Engineer: The target is a Pirin C-terminal domain-containing protein from Gammaproteobacteria.

Target sequence: MRKTFEFEVKGHNVKITNSWFSGAKLYVNGDLKDTDKTRVARGDVALLATNLGEAGFLQIKPLSTPFTVEMDAYLVVGNNSEHVYSSHKQLNQ

Starting antibody Fv, numbered sequentially along each chain: VH: QVQLQESGAELVRPGASVKLSCKASGYTFTHYIMNWVKQRPGQGLEWIGNIFPFKGRINYNQKFKDKATLTVDKSSNTAYIQLSSPTSEDSAVYYCTREDYGFRYWGQGTTLTVSA VL: DIQLTQSPALMSASPGEKVTMTCSASSSVGYIYWYQQKPRSSPKPWIYLTSNLASGVPARFSGSGSGTSYSLTISSMEAEDAATYYCQQGSSSPYTFGGGTKLELK

This is the structural model for those sequences.
């Protein structure tokens, strides 16, 4: 099973793919930035991350459910962390 | 003022393990992936691998997985590459480079010479 | 692995000439990066995300392309442009570089 998550943050195109055999892969503007092969994610650890230059530090917190995986993304700038994407929650934007 | 300061030139005998360093300054060390690139004299560039200090993730080019060991010391903002069992094929300039939009910041390079 | 093939491997140009060099990928990539390297120096970022000039790069340089076909163009050759140029992809691990195009002043 393979699932793809796509969103934009501060002008950057972000794509996350997740599969049983390849694990999770984080792409920014088509470049592979990070990978993670954790089998069960609890939603509280940034298992994928990358810097978006001056825009900030992007953190991805995967959450495993019995049937699929969900993704939450946070953009860290200085001491602030903003929830910028969720595949399973509605965000106030 | 991002700076990557690499260790000095090394001359080693075949088989004698060597460890090269790259000290980073001017940015948050844990937030950026550090890459290592090899360049043999008169030849092109080869990506060896990278290390992400934030989570300790290491990716190797399969060509180098039995040759190179990447580590970091977060307390000193320093990245290391250790080369095992060096041969003449390992004689090259080794660069550390920080990824941002591509390989944006480069160290000055460390020349490694493996004696015959 | 994504192989990047640069053409030509070696070229010469007189001051004022238009220069175009190419970088072909063995499979589709998102963006290409270009680096300039002169003897005894580290590579310098030159073009990022296919078409954006790095800081300090003269406006006579441009980059273009998509998919598997990319190019670097100098609208009017200057003596200081003599160098080796490398393309690089970060879409797939391992990251790979082209073999380089050495540009000489004629």
């Amino acid at each position: 099973m393979r699932k793809t998550f796509e969103f934009e943050v501060k002008g950057h195109n972000v794509k996350i793919t997740n599969s049983w055999f390849s694990g999770a892969k984080l792409y920014v503007n088509g470049d592979l930035k990070d990978t993670d092969k954790t089998r069960v994610a609890r939603g509280d650890v940034a298992l994928l991350a990358t810097n978006l230059g001056e825009a900030g530090f992007l953190q991805i917190k995967p959450l495993s459910t019995p049937f699929t995986v969900e993704m939450d993304a946070y953009l860290v700038v200085g001491n602030n962390s903003e929830h910028v994407y969720s595949s399973h929650k509605q965000l106030n934007q | 003022q991002v700076q990557l300061q690499e260790s000095g030139a090394e001359l080693v005998r075949p088989g004698a393990s060597v460890k090269l360093s790259c000290k980073a300054s001017g940015y948050t060390f844990t937030h950026y992936i550090m890459n290592w690139v090899k360049q043999r004299p008169g030849q092109g560039l080869e990506w060896i691998g990278n290390i992400f200090p934030f989570k300790g993730r290491i990716n190797y080019n399969q060509k180098f997985k039995d040759k190179a060991t990447l580590t970091v010391d977060k307390s000193s903002n320093t990245a290391y590459i250790q080369l095992s069992s060096p041969t003449s094929e390992d004689s090259a300039v080794y660069y550390c480079t920080r990824e941002d939009y591509g390989f944006r910041y480069w160290g000055q390079g460390t020349t490694l010479t493996v004696s015959a | 692995d994504i192989q990047l093939t640069q053409s030509p491997a070696l070229m010469s140009a007189s001051p004022g000439e238009k220069v175009t060099m190419t970088c072909s990928a063995s499979s589709s990539v998102g963006y290409i990066y270009w680096y300039q390297q002169k003897p005894r120096s580290s590579p310098k970022p030159w073009i990022y995300l296919t078409s954006n000039l790095a800081s300090g790069v003269p406006a006579r340089f441009s980059g273009s392309g998509s998919g598997t076909s990319y190019s670097l163009t100098i609208s009017s050759m200057e003596a200081e442009d003599a160098a080796t140029y490398y393309c690089q992809q970060g879409s797939s691990s391992p990251y790979t570089f082209g073999g380089g195009t050495k540009l000489e002043l004629k």

Analyst: The structures and binding effects, however plausible, are computed rather than measured.

Engineer: The first trial puts phenylalanine in place of light-chain Tyr33. What happens?

Analyst: The variant is predicted to bind far worse. The tyrosine rests against target Asp31 and hydrogen-bonds to it. Phenylalanine lacks the hydroxyl, which suggests that this bond matters, though the variant cannot be reliably placed on the target. The starting design remains the current lead.

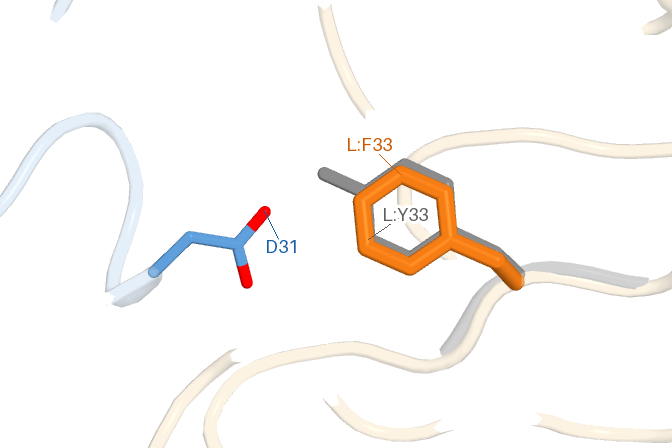
Phenylalanine in place of light-chain Tyr33, overlaid on the earlier pose near target Asp31, with the old side chain gray, the new one orange and the target blue. Throughout, dashed lines are the polar contacts of just the one model drawn; a bond that most other predictions lack is treated as absent in the text.

Engineer: What about threonine in place of heavy-chain Tyr32, with glutamine in place of heavy-chain Glu99?

Analyst: Predicted binding is about the same, so neither is kept. Threonine still touches target Asn51 but loses the hydrogen bond, and glutamine gives up the salt bridge to target Lys33. Neither interaction seems essential.

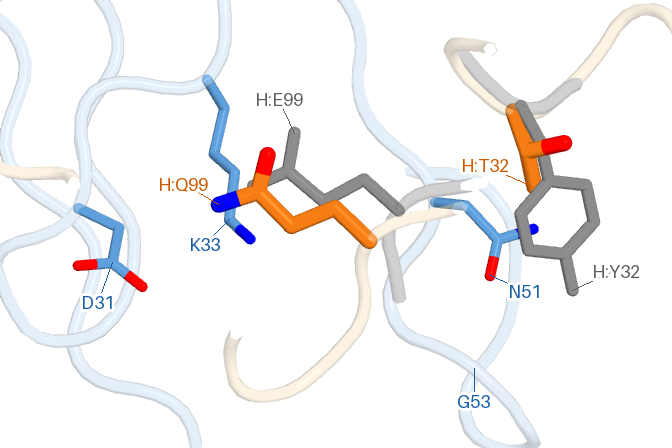
Threonine and glutamine in place of heavy-chain Tyr32 and Glu99, with target Lys33 and Asn51.

Engineer: And leucine in place of heavy-chain Phe52, with tyrosine in place of light-chain Ser91?

Analyst: The pair is predicted to bind about as well, and the current lead stands. Phe52 lies against target Asp34, Ala49 and Phe57, whereas leucine retains only Ala49. Tyrosine loses serine's hydrogen bond to the backbone of target Gly30. Heavy-chain Ile33 gains contact with target Lys33, perhaps offsetting these losses.

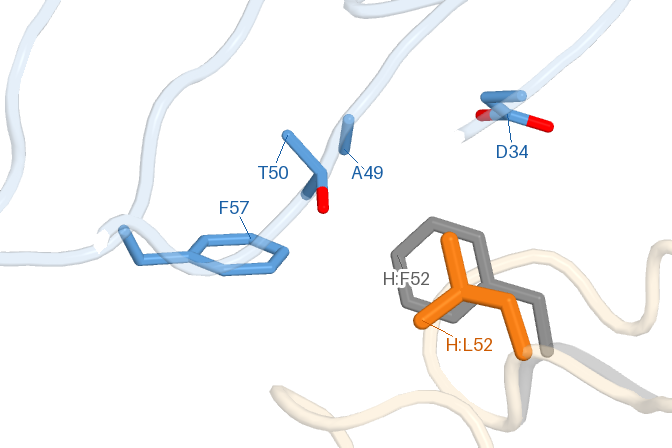
Leucine in place of heavy-chain Phe52, with target Asp34, Ala49 and Phe57.

Engineer: What does phenylalanine in place of heavy-chain Lys55 do?

Analyst: It is predicted to bind better, and becomes the current lead. Lysine forms a salt bridge with target Asp34 and hydrogen bonds to the backbone of target Thr35 and Leu47. The ring instead lies along target Ala46, Leu47, Leu48 and Ala49, a nonpolar stretch that probably suits it better.

Its neighbours adjust too. Heavy-chain Arg57 gains a salt bridge to target Asp36 and trades a backbone bond at target Lys33 for one at Thr35, while heavy-chain Phe54 loses contact with target Ala46 and Ala49.

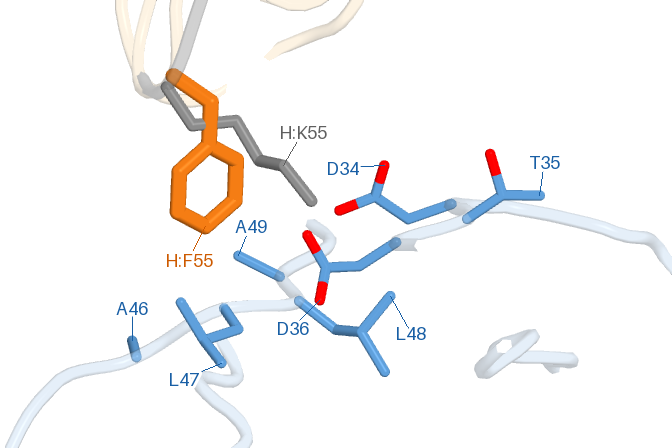
Phenylalanine in place of heavy-chain Lys55, with target Asp34 to Asp36 and Ala46 to Ala49.

Engineer: How about glutamate in place of heavy-chain Asp100?

Analyst: Predicted binding hardly moves. Either acid only grazes target Gly53, so the extra length apparently reaches nothing useful. Aspartate stays.

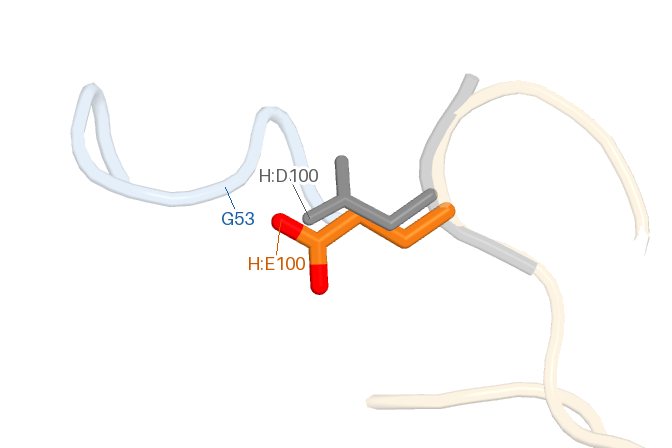
Glutamate in place of heavy-chain Asp100, with target Gly53.

Engineer: Take asparagine in place of heavy-chain His31, with tyrosine in place of light-chain Ser91.

Analyst: That variant is predicted to bind far more weakly and is dropped. Asparagine keeps histidine's contact with target Phe57 and adds a hydrogen bond from its backbone to target Asn51. Tyrosine, like serine in the current lead, only brushes target Tyr27 and Gly30 to Leu32. These contacts don't explain the loss.

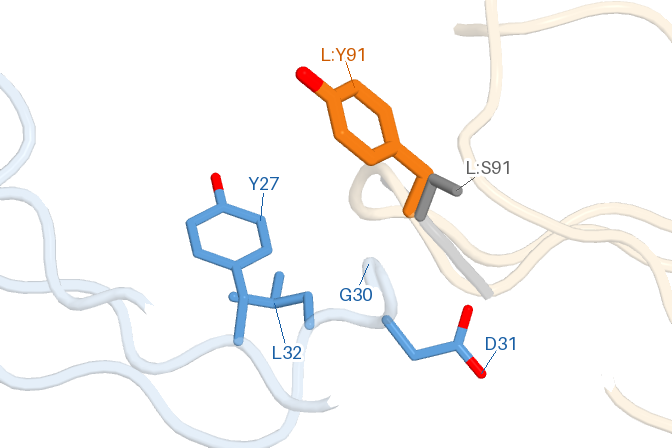
Tyrosine in place of light-chain Ser91, with target Tyr27 and Gly30 to Leu32.

Engineer: What about threonine in place of both heavy-chain Tyr32 and Asn59?

Analyst: It is predicted to bind much as before, so neither change is kept. Thr32 hydrogen-bonds to target Asn51 as tyrosine does, though without the ring's close fit. Thr59 loses only a glancing contact with target Thr35.

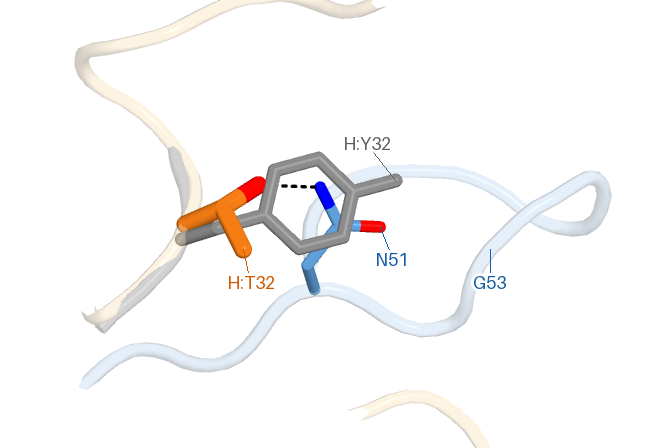
Threonine in place of heavy-chain Tyr32, with target Asn51 and Gly53.

Engineer: And aspartate in place of heavy-chain Phe52, with glutamate in place of heavy-chain Asp100?

Analyst: This pair is predicted to bind far worse and is discarded. Glutamate still only grazes target Gly53 and is neutral alone, which points to the aspartate. It removes the ring's contacts with target Asp34, Ala49 and Phe57 and puts a negative charge beside that Asp34, probably causing repulsion.

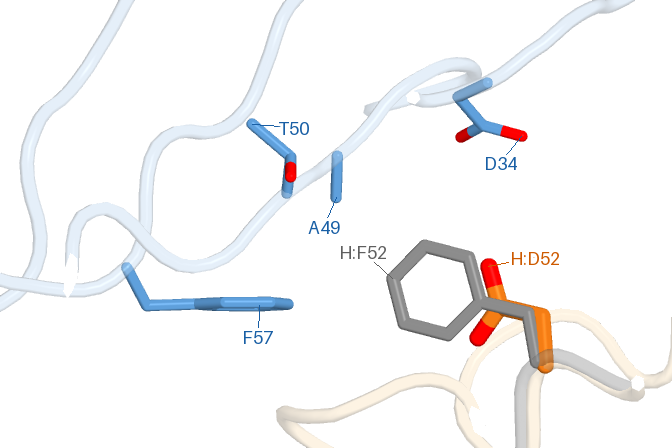
Aspartate in place of heavy-chain Phe52, with target Asp34, Ala49 and Phe57.

Engineer: How does leucine in place of heavy-chain Phe54 fare?

Analyst: It is predicted to bind more weakly, so phenylalanine stays. Both touch target Phe57, leaving no obvious explanation, though an aromatic ring may fit that partner better than a branched chain.

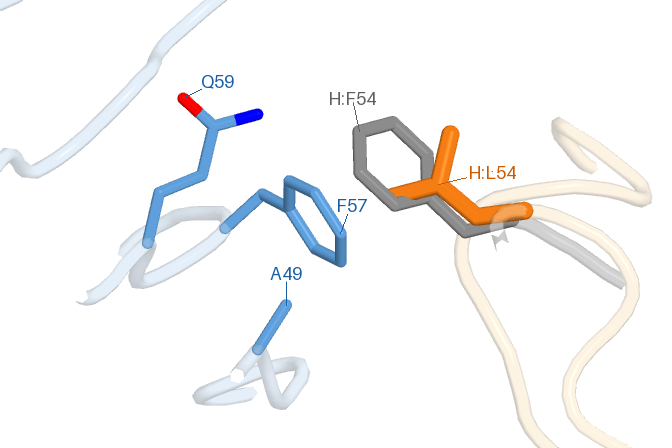
Leucine in place of heavy-chain Phe54, with target Ala49, Phe57 and Gln59.

Engineer: And phenylalanine in place of heavy-chain Tyr101?

Analyst: Predicted binding is essentially unchanged. In the current lead, tyrosine only skims target His12 and Asn29. Phenylalanine settles against that histidine without evident benefit and is not adopted.

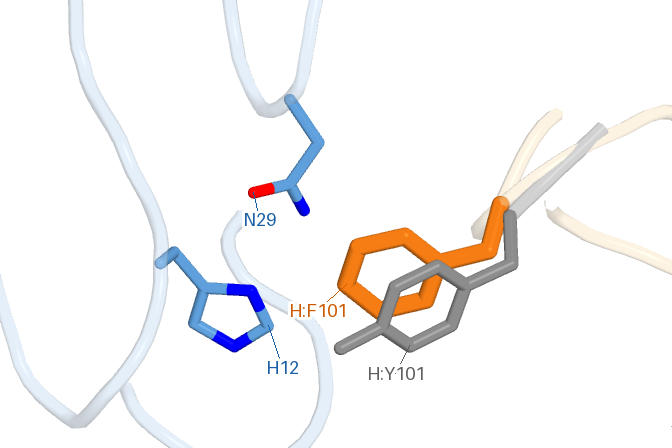
Phenylalanine in place of heavy-chain Tyr101, with target His12 and Asn29.

Engineer: What comes of methionine in place of heavy-chain Arg57?

Analyst: The design is predicted to bind far worse, so arginine stays. It forms salt bridges with target Asp34 and Asp36 and hydrogen bonds to the backbone of target Thr35 and Leu47. Methionine has neither the charge nor the donor groups, a likely cause, although the variant has no dependable modelled pose.

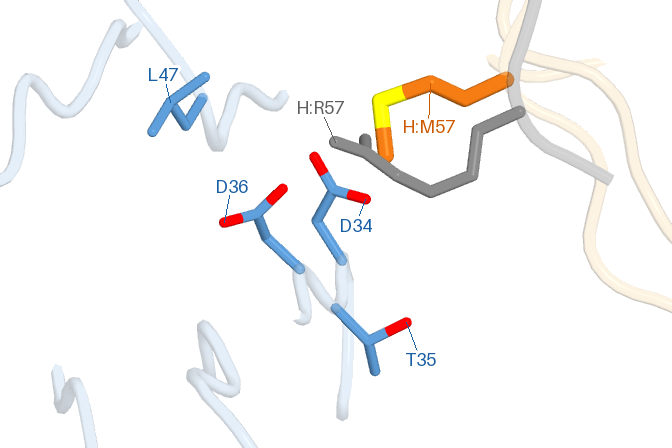
Methionine in place of heavy-chain Arg57, with target Asp34, Thr35, Asp36 and Leu47.

Engineer: What about valine in place of heavy-chain Phe55?

Analyst: That is predicted to bind far more weakly and is set aside. The ring spans target Ala46 to Ala49, while valine scarcely reaches Ala46. Heavy-chain Phe54 regains contact with target Ala49, but a small nonpolar residue at position 55 seems insufficient.

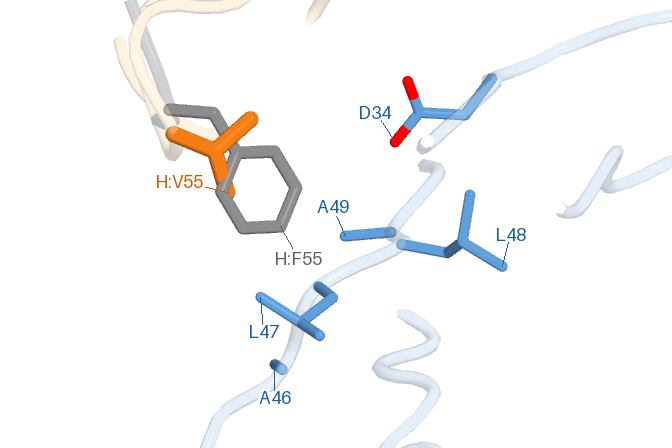
Valine in place of heavy-chain Phe55, with target Ala46 to Ala49.

Engineer: And tyrosine in place of heavy-chain Phe55?

Analyst: It is predicted to bind worse, so phenylalanine remains. Tyrosine hydrogen-bonds to target Asp34 and the backbone of target Leu47 to Ala49, but loses the snug contact with target Ala46 and Ala49. The new bonds may not repay that loss and the cost of stripping water from the hydroxyl.

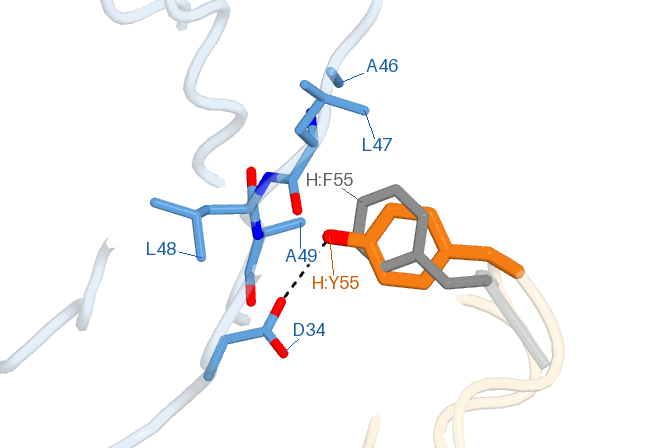
Tyrosine in place of heavy-chain Phe55, with target Asp34 and Ala46 to Ala49.

Engineer: What does asparagine in place of heavy-chain His31 do alone?

Analyst: Predicted binding stays level, and histidine is retained. Both rest against target Phe57. The earlier paired loss therefore seems to come from light-chain Tyr91 or the combination, although that tyrosine is tolerated alongside heavy-chain Leu52 in the starting background.

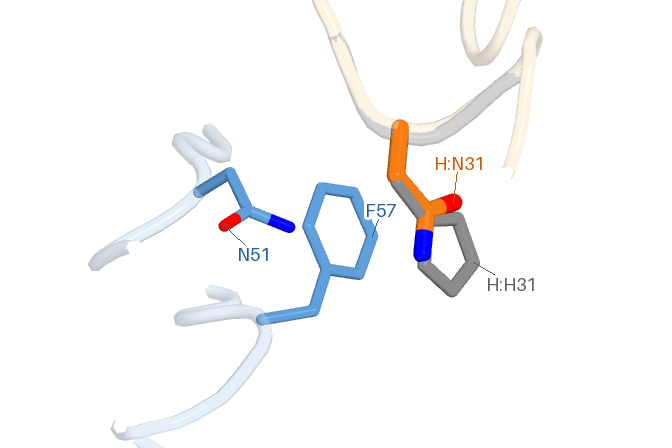
Asparagine in place of heavy-chain His31, with target Asn51 and Phe57.

Engineer: How about arginine in place of light-chain Tyr95?

Analyst: This variant is predicted to bind more tightly and becomes the current lead. Both residues hydrogen-bond to the backbone of target Leu32, so the contacts don't account for the gain. Positive charge might suit this aspartate-rich stretch, but no new salt bridge appears.

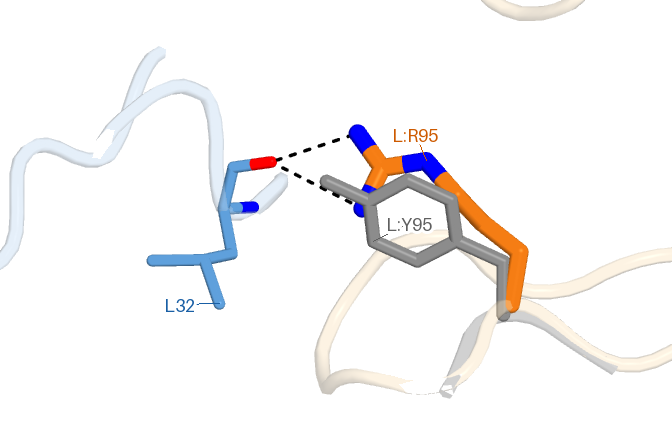
Arginine in place of light-chain Tyr95, with target Leu32.

Engineer: On that background, what about leucine in place of heavy-chain Phe54?

Analyst: Again it is predicted to bind worse and is dropped. Contact with target Phe57 persists with either residue, so a preference for the ring remains an inference.

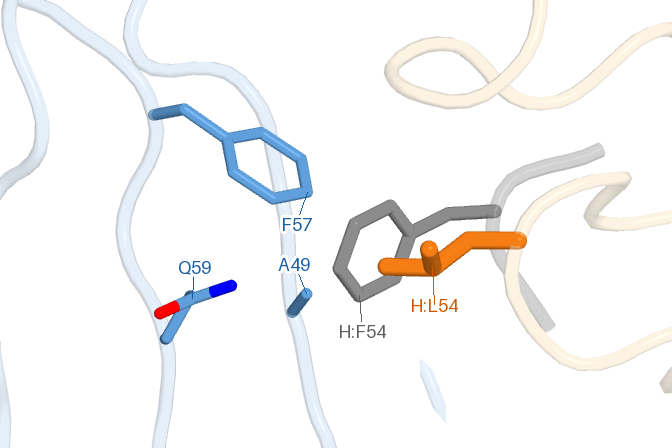
Leucine in place of heavy-chain Phe54, with target Ala49, Phe57 and Gln59.

Engineer: Take tyrosine in place of heavy-chain Ile33, with asparagine in place of light-chain Ser93.

Analyst: The pair is predicted to bind better, and both changes enter the current lead. Isoleucine only brushes target Lys33, whereas tyrosine sits against target Asp34 and hydrogen-bonds to it. Asparagine fits against target Leu32, which serine hardly reaches. Either change could supply the gain, which comes despite heavy-chain Glu99 losing its salt bridge to target Lys33.

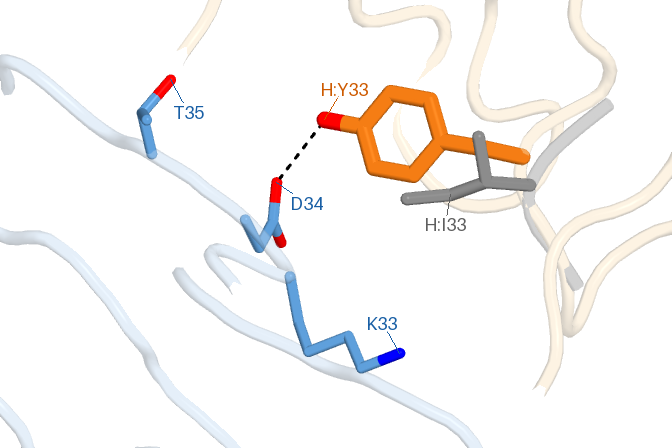
Tyrosine in place of heavy-chain Ile33, with target Lys33, Asp34 and Thr35.

Engineer: And aspartate in place of light-chain Ser91?

Analyst: It is predicted to bind about equally well, so serine stays. Where serine only skims the target, aspartate's backbone hydrogen-bonds to target Lys25. Heavy-chain Asp100 gains a salt bridge to target Lys33 but nears the like-charged target Asp31, and heavy-chain Tyr101 switches its hydrogen bond from target His12 to Asn29. Light-chain Tyr31 and Tyr33 lose close contact with target Asn29 and Asp31, respectively. Gains and losses plausibly cancel.

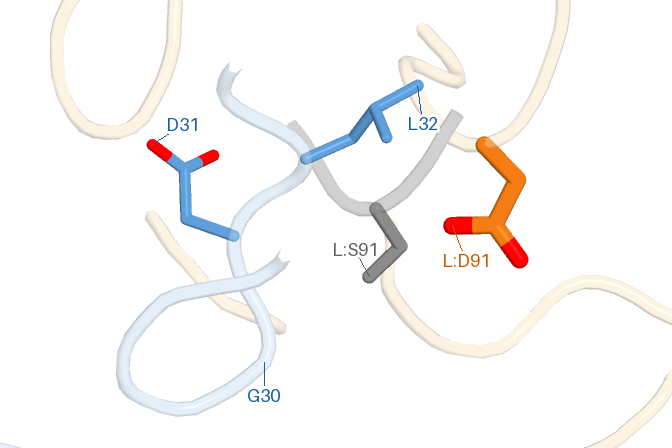
Aspartate in place of light-chain Ser91, with target Gly30, Asp31 and Leu32.

Engineer: Which design is best overall?

Analyst: The one carrying heavy-chain Tyr33 and Phe55 with light-chain Asn93 and Arg95. It is predicted to bind far better than the start, with a confidently modelled interface.

Its sequence: VH: QVQLQESGAELVRPGASVKLSCKASGYTFTHYYMNWVKQRPGQGLEWIGNIFPFFGRINYNQKFKDKATLTVDKSSNTAYIQLSSPTSEDSAVYYCTREDYGFRYWGQGTTLTVSA VL: DIQLTQSPALMSASPGEKVTMTCSASSSVGYIYWYQQKPRSSPKPWIYLTSNLASGVPARFSGSGSGTSYSLTISSMEAEDAATYYCQQGSSNPRTFGGGTKLELK

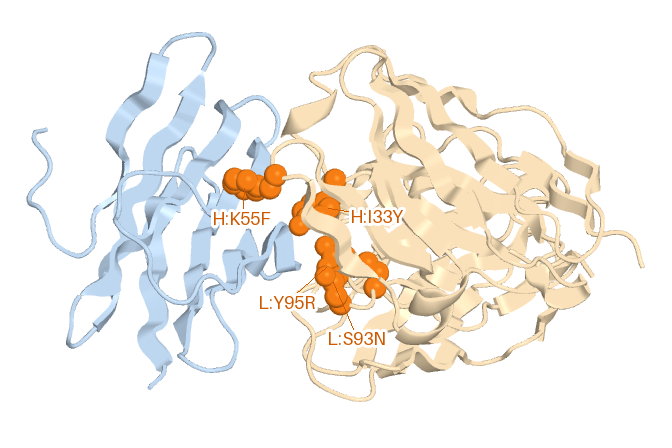
The whole final complex, with the target pale blue, the binder pale orange and the side chains that differ from the start as orange spheres.

Engineer: What does this target want from a binder?

Analyst: The predictions favor heavy-chain phenylalanines at 52, 54 and 55 over the nonpolar patch formed by target Ala46 to Ala49 and Phe57. Position 55 appears to need a large, wholly nonpolar side chain, and 54 prefers a ring, while 52 tolerates leucine in a paired change.

For the target's acids, they favor positive charge and hydrogen-bond donors: heavy-chain Arg57 at target Asp34 and Asp36, and light-chain Tyr33 at target Asp31. They also favor light-chain Arg95 at the backbone of target Leu32 and, as a pair, heavy-chain Tyr33 at target Asp34 with light-chain Asn93 at target Leu32.

Heavy-chain positions 31, 32, 59 and 99 to 101 look more forgiving. The predictions argue against an acid at heavy-chain 52, leucine at 54, valine or tyrosine at 55, and methionine at 57. They also disfavor removing the hydroxyl of light-chain Tyr33, or combining light-chain Tyr91 with heavy-chain Asn31.